# Tuning a minibinder for bacteriohemerythrin

The target is bacteriohemerythrin from Planctomycetota.

Target sequence: MKKGATMALFHWNDSYSVGIDAMDRQHQCLIELISRLYDAMRQGQGDAEVGKTVRGLARYAQRHFAAEEALMRQIGFPQLTSHQAEHKALTDKVGRMTADLDAGKKVAAVHLATFLKDWLVQHIQQEDRRYGAFICNGEPVHK

Starting binder: MTKKQKSLVRFIDNLIHNAKIYASLIKATEEMPNDGSDEEKREKLKTYKKEYNFDLEMLKDALEELEEELAQ

This is the structural model for those sequences.
Amino acid sequence: MKKGATMALFHWNDSYSVGIDAMDRQHQCLIELISRLYDAMRQGQGDAEVGKTVRGLARYAQRHFAAEEALMRQIGFPQLTSHQAEHKALTDKVGRMTADLDAGKKVAAVHLATFLKDWLVQHIQQEDRRYGAFICNGEPVHK
Amino acid sequence: MTKKQKSLVRFIDNLIHNAKIYASLIKATEEMPNDGSDEEKREKLKTYKKEYNFDLEMLKDALEELEEELAQ
């Protein structure tokens, strides 16, 4: 039976750590916000409550991406520009869905939540390999 | 604690951490000497206060949810 997996579908996992406390904290917040969107959809919450959750997630994502890009700039991470492009594409997509909700258009919240989960997990795992490794090589971390 | 409760406590802790950062930024910006750019200072304060209030709104919602979880 797969019933129980739904309740713990998207929670923080230590394998998502990038080795930077501030970024891990922000990733944890994003994971919780996506989980709350998923729960709102599953509970059949109305469009107004779902919209509040999507808008909160969108605002937090923009804040997180700005902080992550600032870190990449500070350390001289070579792939900053490509990461900015990925962040902008996601922000634009979420922003359009938020605007659709504000205009009273139907938004497939379940599709958005699943997309955001998959996108974030892949993004974290790629960032964990790339800028985490870069910090170890470019900024010494003894022991 | 359950996984949901642990995740929610972690979320609350992270929101408090963020809110403290914006409170410090507000205080630091209010204490900036005017260098002939009052508009930049006003825009920074507006932005930081907006983000601080955003954290407080999320924190209020998360605390209400935690109270419900603990009552179960």

All structures and outcomes here are computed predictions, not measurements.

## Design 1

Q: The binder's Tyr22 hydrogen-bonds to target Arg63, its Lys50 leans on target Arg59, and its Glu65 pairs with target Arg36. What does Y22V+K50R+E65L do?

A: It ranks far worse than the starting binder, our reference, and cannot be placed reliably. Losing polar partners for the arginines may matter, but the replacements cannot be judged separately.

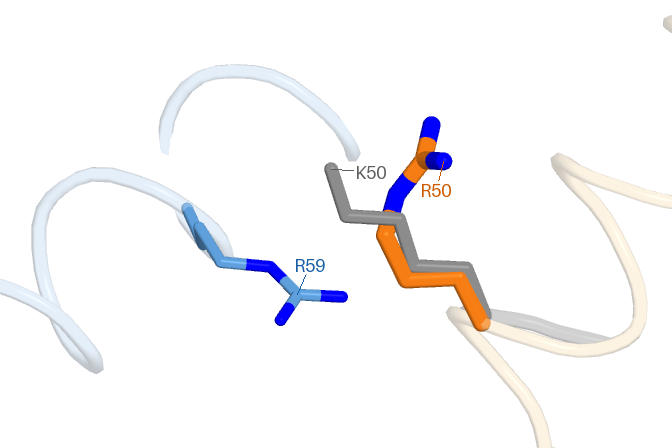
K50R near target Arg59, overlaid on the reference pose, with the old side chain gray, the new one orange and the target blue. Only one of the repeated predictions is pictured each time, with dashes for its possible hydrogen bonds; the description keeps to bonds found in a majority of the models.

## Design 2

Q: What if binder Lys50 stays, and Y22Q+E65L alters only the partners of target Arg63 and Arg36?

A: The predicted effect is strongly negative, with no dependable binding mode. Glutamine lacks tyrosine's broad ring and leucine cannot form a salt bridge; either could be responsible.

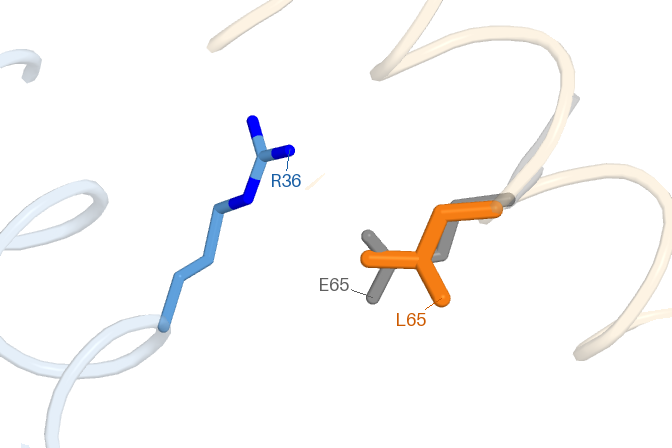
E65L beside target Arg36.

## Design 3

Q: Binder Phe11 lies against target Cys29, Glu32, Leu33 and Arg36. Binder Asn14 hydrogen-bonds to target Arg25 and Gln28, and binder Glu51 pairs with target Arg59 and Arg63. How does F11E+N14Q+E51M fare?

A: It is predicted to bind far worse, and its placement is uncertain. One suspect is Glu11, which brings a negative charge to a partly nonpolar patch beside target Glu32.

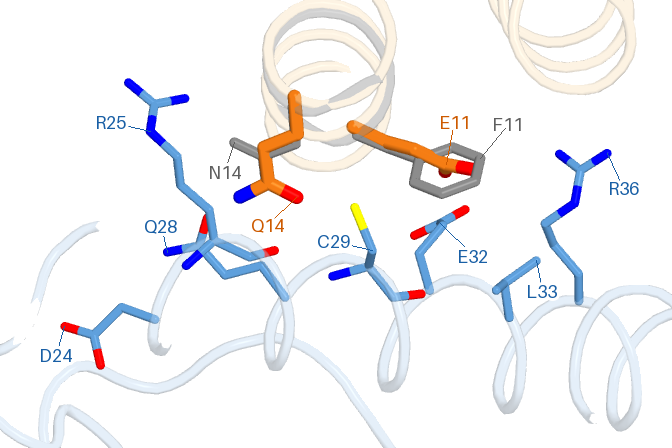
N14Q and F11E overlaid on the reference pose, near target Arg25, Cys29, Glu32 and Leu33.

## Design 4

Q: Binder Asn14 bonds to target Arg25 and Gln28, and binder Tyr22 to target Arg63. What follows from N14Y+Y22F?

A: The modelled interface deteriorates sharply. Tyr14 touches target Arg25, Gln26, Cys29 and Tyr60, and Phe22 still meets Arg63, but neither hydrogen-bonds. Target Tyr60 also trades its bond with binder Asn18 for one with Asp55. The added surface apparently cannot repay the lost bonds.

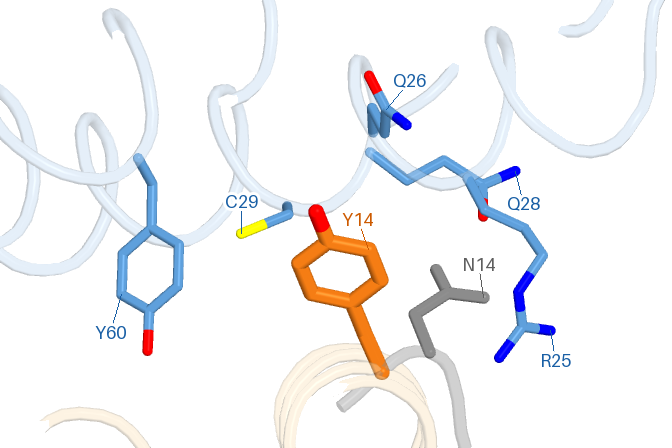
N14Y among target Arg25, Gln26, Cys29 and Tyr60.

## Design 5

Q: F11Y+E51G+A62M changes the binder's ring over target Cys29 and Leu33, its acid facing target Arg59 and Arg63, and an alanine grazing target Arg36. What happens?

A: The design ranks much worse, with no trustworthy pose. Glycine removes the salt bridges and tends to loosen helices, though crowding by either larger side chain could contribute.

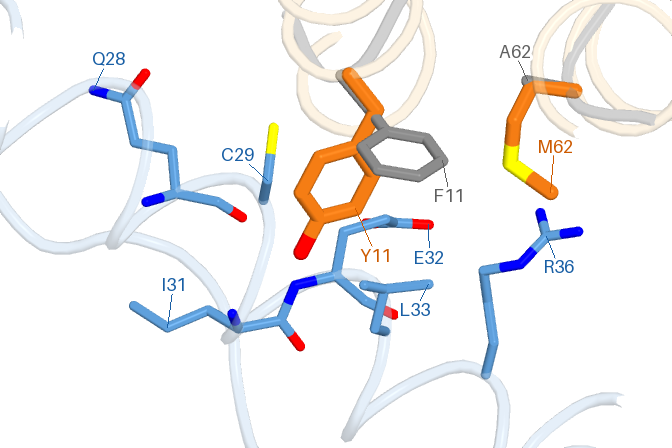
F11Y and A62M overlaid on the reference pose, near target Cys29, Leu33 and Arg36.

## Design 6

Q: What does E51R alone do to the binder's pairing with target Arg59 and Arg63?

A: Predicted binding is far worse, and no clear arrangement emerges. A positive side chain facing these arginines probably turns attraction into repulsion.

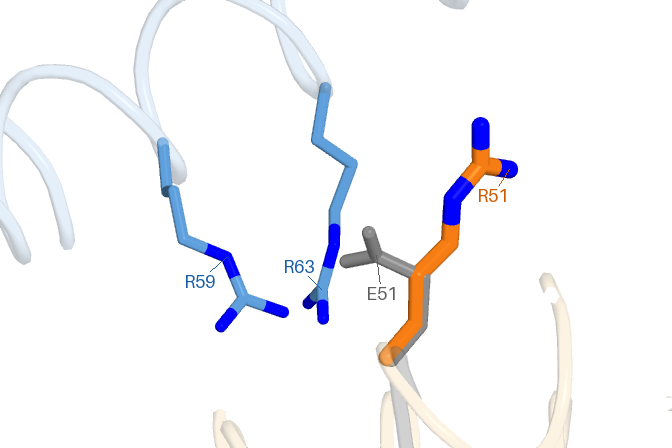
E51R overlaid on the reference pose beside target Arg59 and Arg63.

## Design 7

Q: Binder Arg10 touches target Trp12 and Gln28, while binder Glu51 pairs with target Arg59 and Arg63, and binder Asp61 with target Lys52. How does R10H+E51D+D61S compare?

A: The predicted effect is heavily negative, leaving the pose unresolved. All three side chains get shorter and may fall short of their partners; none can be singled out.

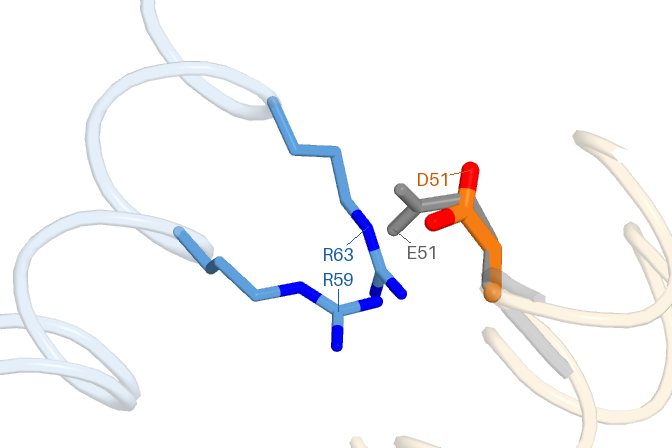
E51D overlaid on the reference pose, facing target Arg59 and Arg63.

## Design 8

Q: Binder Asn14 bonds to target Gln28 and to Arg25, including its backbone, while binder Ala62 just brushes target Arg36. What about N14D+A62S?

A: It ranks far worse and finds no convincing position. Aspartate matches asparagine in shape but cannot donate a hydrogen bond, which may matter beside a backbone carbonyl. Serine's share is unknown.

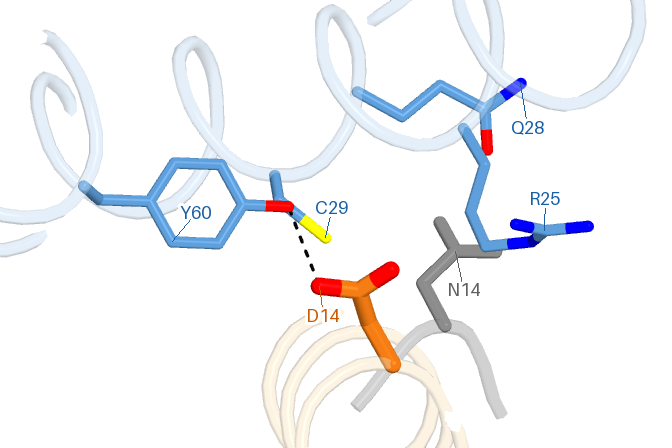
N14D with target Arg25, Gln28 and Cys29.

## Design 9

Q: N14E+D55W replaces the binder's link to target Arg25 and Gln28, and an aspartate paired with target Arg63. Which way does it go?

A: It is predicted to bind worse. The binder shifts: Glu14 hydrogen-bonds to target Tyr60, and Trp55 covers target Gly56, Arg59 and Tyr60. Despite new hydrogen bonds elsewhere, losing the salt bridges from binder Asp55 to target Arg63 and binder Asp13 to target Arg25 may tip the balance.

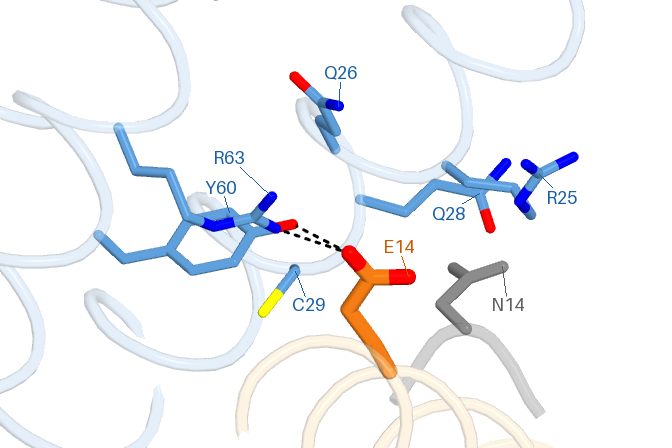
N14E amid target Arg25, Cys29 and Tyr60.

## Design 10

Q: Binder Phe54 rests against target Gly56, Arg59 and Tyr60. What is the effect of F54Q?

A: The modelled interface deteriorates greatly, and the binder's position becomes uncertain. Glycine leaves room on the target helix that a flat, nonpolar ring probably fills better than a flexible amide.

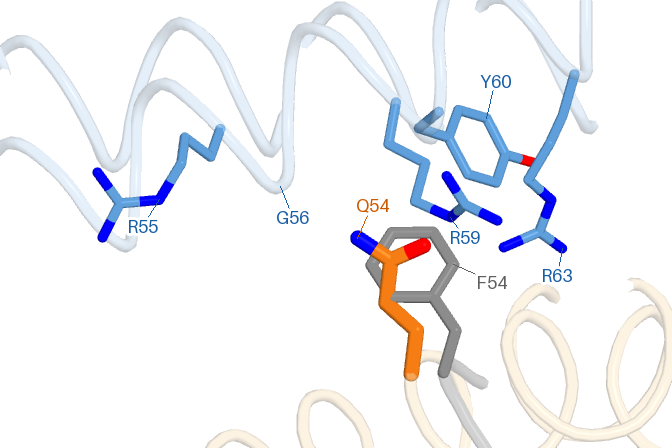
F54Q opposite target Gly56, Arg59 and Tyr60.

## Design 11

Q: And F54Y, which adds a hydroxyl to that same ring against target Gly56, Arg59 and Tyr60?

A: This ranks far worse too. Tyr54 hydrogen-bonds to the backbone of target Gly56 and still touches Arg59, but loses Tyr60. Accommodating the hydroxyl seems to pull the ring from its seat.

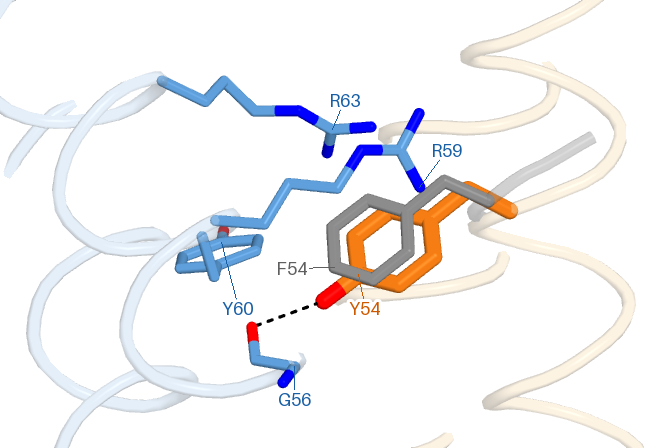
F54Y with target Gly56, Arg59 and Tyr60.

## Design 12

Q: Binder Tyr22 both lies along target Arg63 and hydrogen-bonds to it. How does Y22E fare?

A: The predicted effect is strongly negative, without a reliable pose. Although glutamate could pair with arginine, charge apparently cannot substitute for tyrosine's ring and reach.

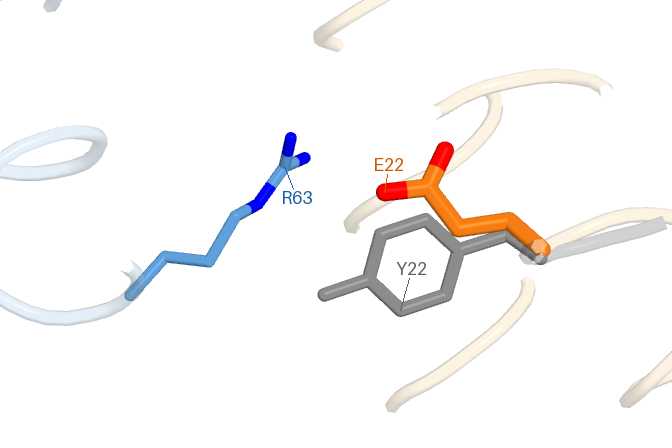
Y22E overlaid on the reference pose near target Arg63.

## Design 13

Q: Y22I+A62L puts aliphatic side chains at the binder's contact with target Arg63 and its slight contact with target Arg36. What results?

A: Predicted binding is much worse, with no settled placement. Every replacement at position 22 so far removes the ring, the hydroxyl or both, suggesting that both help, although Leu62 confounds this comparison.

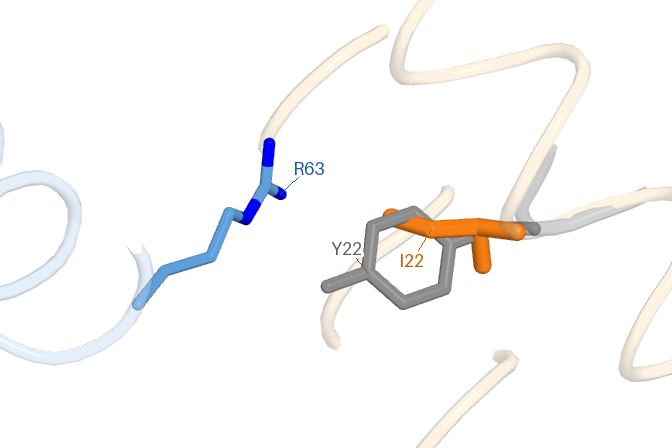
Y22I overlaid on the reference pose beside target Arg63.

## Design 14

Q: Binder Lys3 has no lasting target contact, and binder Glu65 pairs with target Arg36. What does K3V+E65D bring?

A: The modelled interface improves, and this becomes the reference. Val3 touches target His11, while Asp65 keeps the salt bridge. The extra contact or the shorter, less flexible acid could explain the gain.

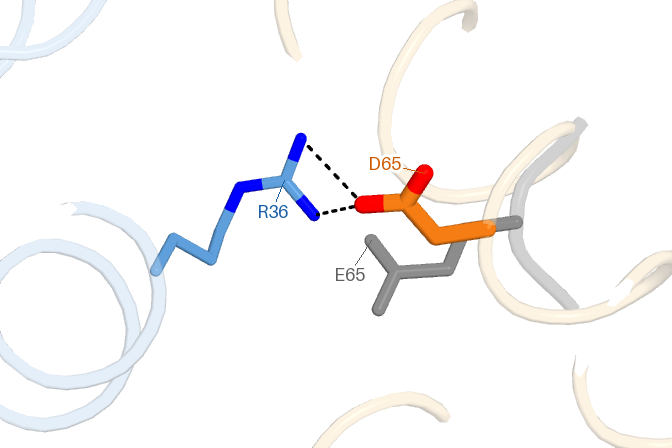
E65D next to target Arg36.

## Design 15

Q: Binder Thr2, in a loop, has no regular partner. Binder Glu51 pairs with target Arg59 and Arg63, and binder Asp65 with target Arg36. How does T2Q+E51D+D65L compare?

A: It ranks far worse, and the pose is doubtful. Asp51 and Leu65 have each appeared in poorly ranked designs, but never alone, so shorter reach and lost charge both remain possible causes.

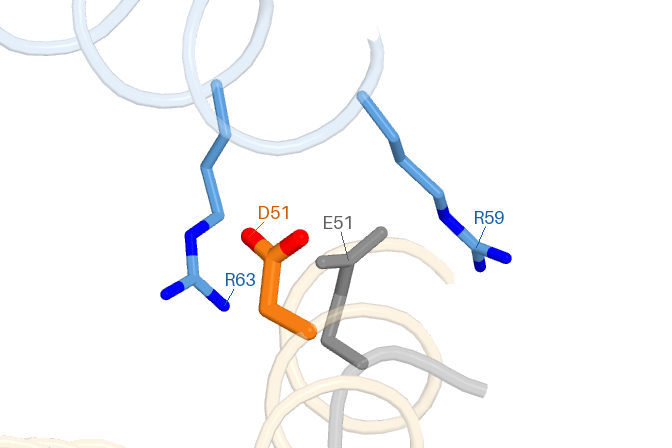
E51D with target Arg59 and Arg63.

## Design 16

Q: Binder Phe54 meets target Gly56, Arg59 and Tyr60. What does F54Y do in the current reference?

A: Again it is predicted to bind far worse. Tyr54 bonds to the backbone of target Gly56 and touches Gly56 and Arg59, but misses Tyr60. The repeat suggests that contact between the rings outweighs this hydrogen bond.

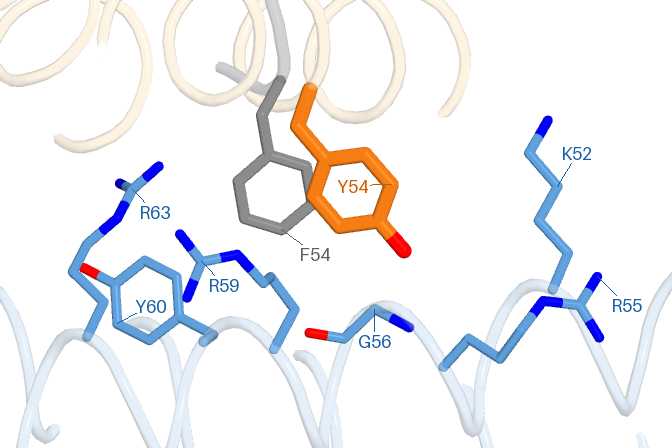
F54Y near target Gly56, Arg59 and Tyr60.

## Design 17

Q: Binder Glu51 has salt bridges to target Arg59 and Arg63, plus a backbone hydrogen bond to Arg63. What follows when E51Q removes its charge?

A: The predicted effect is positive, giving a new reference. The binder shifts, and Gln51 bonds to both the side chain and backbone of target Arg63 while touching Ala67. Unlike glutamate, glutamine can donate a hydrogen bond at the same length, which probably favors this fit.

Elsewhere, binder Arg10 leaves target Trp12 and Gln28 to pair with Glu32, binder His17 bonds to target Asp21, and binder Val3 leaves target His11.

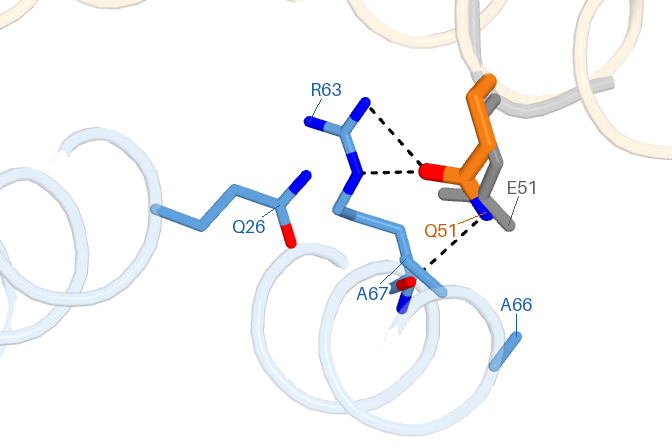
E51Q near target Arg63 and Ala67, with the old binder overlaid on the new pose.

## Design 18

Q: Binder Gln51 bonds to target Arg63, and binder Asp65 now pairs with target Lys52. How does Q51L+D65E fare?

A: It ranks worse. Leu51 touches target Arg63 and Ala67 without hydrogen bonds, Glu65 pairs with target Arg36 instead, and binder Ile21 loses target Asp21. The missing amide is a plausible cause, though the longer acid may contribute.

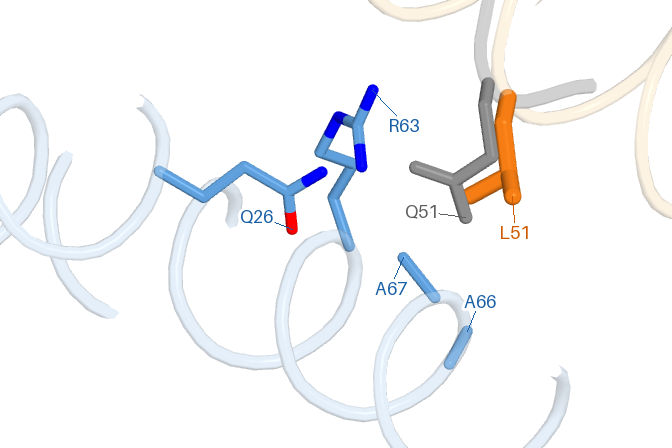
Q51L beside target Arg63 and Ala67.

## Design 19

Q: Binder Val3 has no stable partner, binder Leu15 skims target Cys29 and Tyr60, and binder Asn18 bonds to target Gln26 and the backbone of target Ala22. What does V3K+L15E+N18I do?

A: It is predicted to bind better and becomes the reference. The restored Lys3 pairs with target Asp39. Glu15 hydrogen-bonds to target Tyr60 and pairs with Arg63, while Ile18 lies against target Arg25 and Gln26. Binder Glu57 also gains target Arg59, although binder His17 loses its bond to target Asp21. The new charge pairs probably help, but no replacement is isolated.

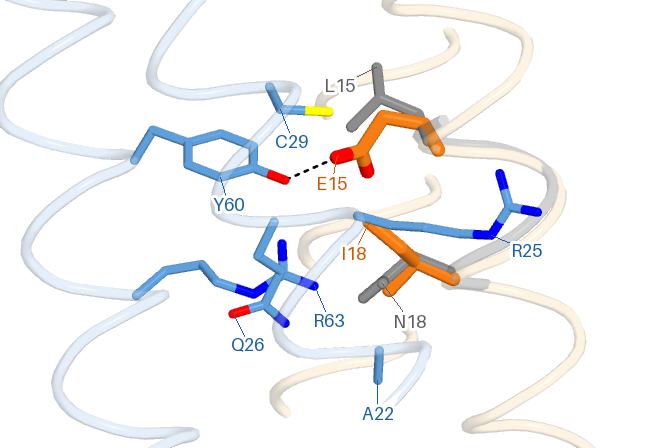
N18I and L15E among target Arg25, Gln26, Tyr60 and Arg63.

## What the target favors

Design 19 is the best overall. It carries L15E+N18I+E51Q+E65D, has a confidently modelled interface and ranks far better than the start.

Final binder: MTKKQKSLVRFIDNEIHIAKIYASLIKATEEMPNDGSDEEKREKLKTYKKQYNFDLEMLKDALEDLEEELAQ

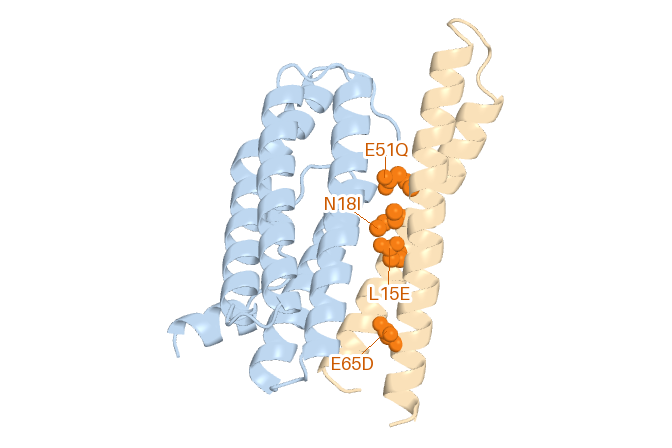
The final complex, with the target pale blue, the binder pale orange and side chains that differ from the start as orange spheres.

The predictions favor a nonpolar core: binder Phe11 against target Cys29, Leu33 and Tyr60, and binder Phe54 against target Arg59, Tyr60 and Arg63. Position 54 has the firmer evidence, since glutamine and tyrosine each rank far worse as single replacements.

Around that core they favor well-fitted hydrogen bonds: binder Gln51 to target Arg63, binder Asn14 to target Arg25 and Gln28, and binder Tyr22, which now reaches target Gln26. Positions 14 and 22 were only varied before the pose shifted in design 17.

Complementary charges complete the modelled interface. The binder's Glu15 and Asp55 meet target Arg63, its Glu57 meets Arg59, and its Asp65 meets Lys52. Its Lys3, Lys4 and Arg10 pair with target Asp39, Glu49 and Glu32, respectively.

The predictions argue against arginine at binder position 51, glutamate at 22, a polar group at 54 and, less certainly, replacing Asn14 or removing the acid at 65.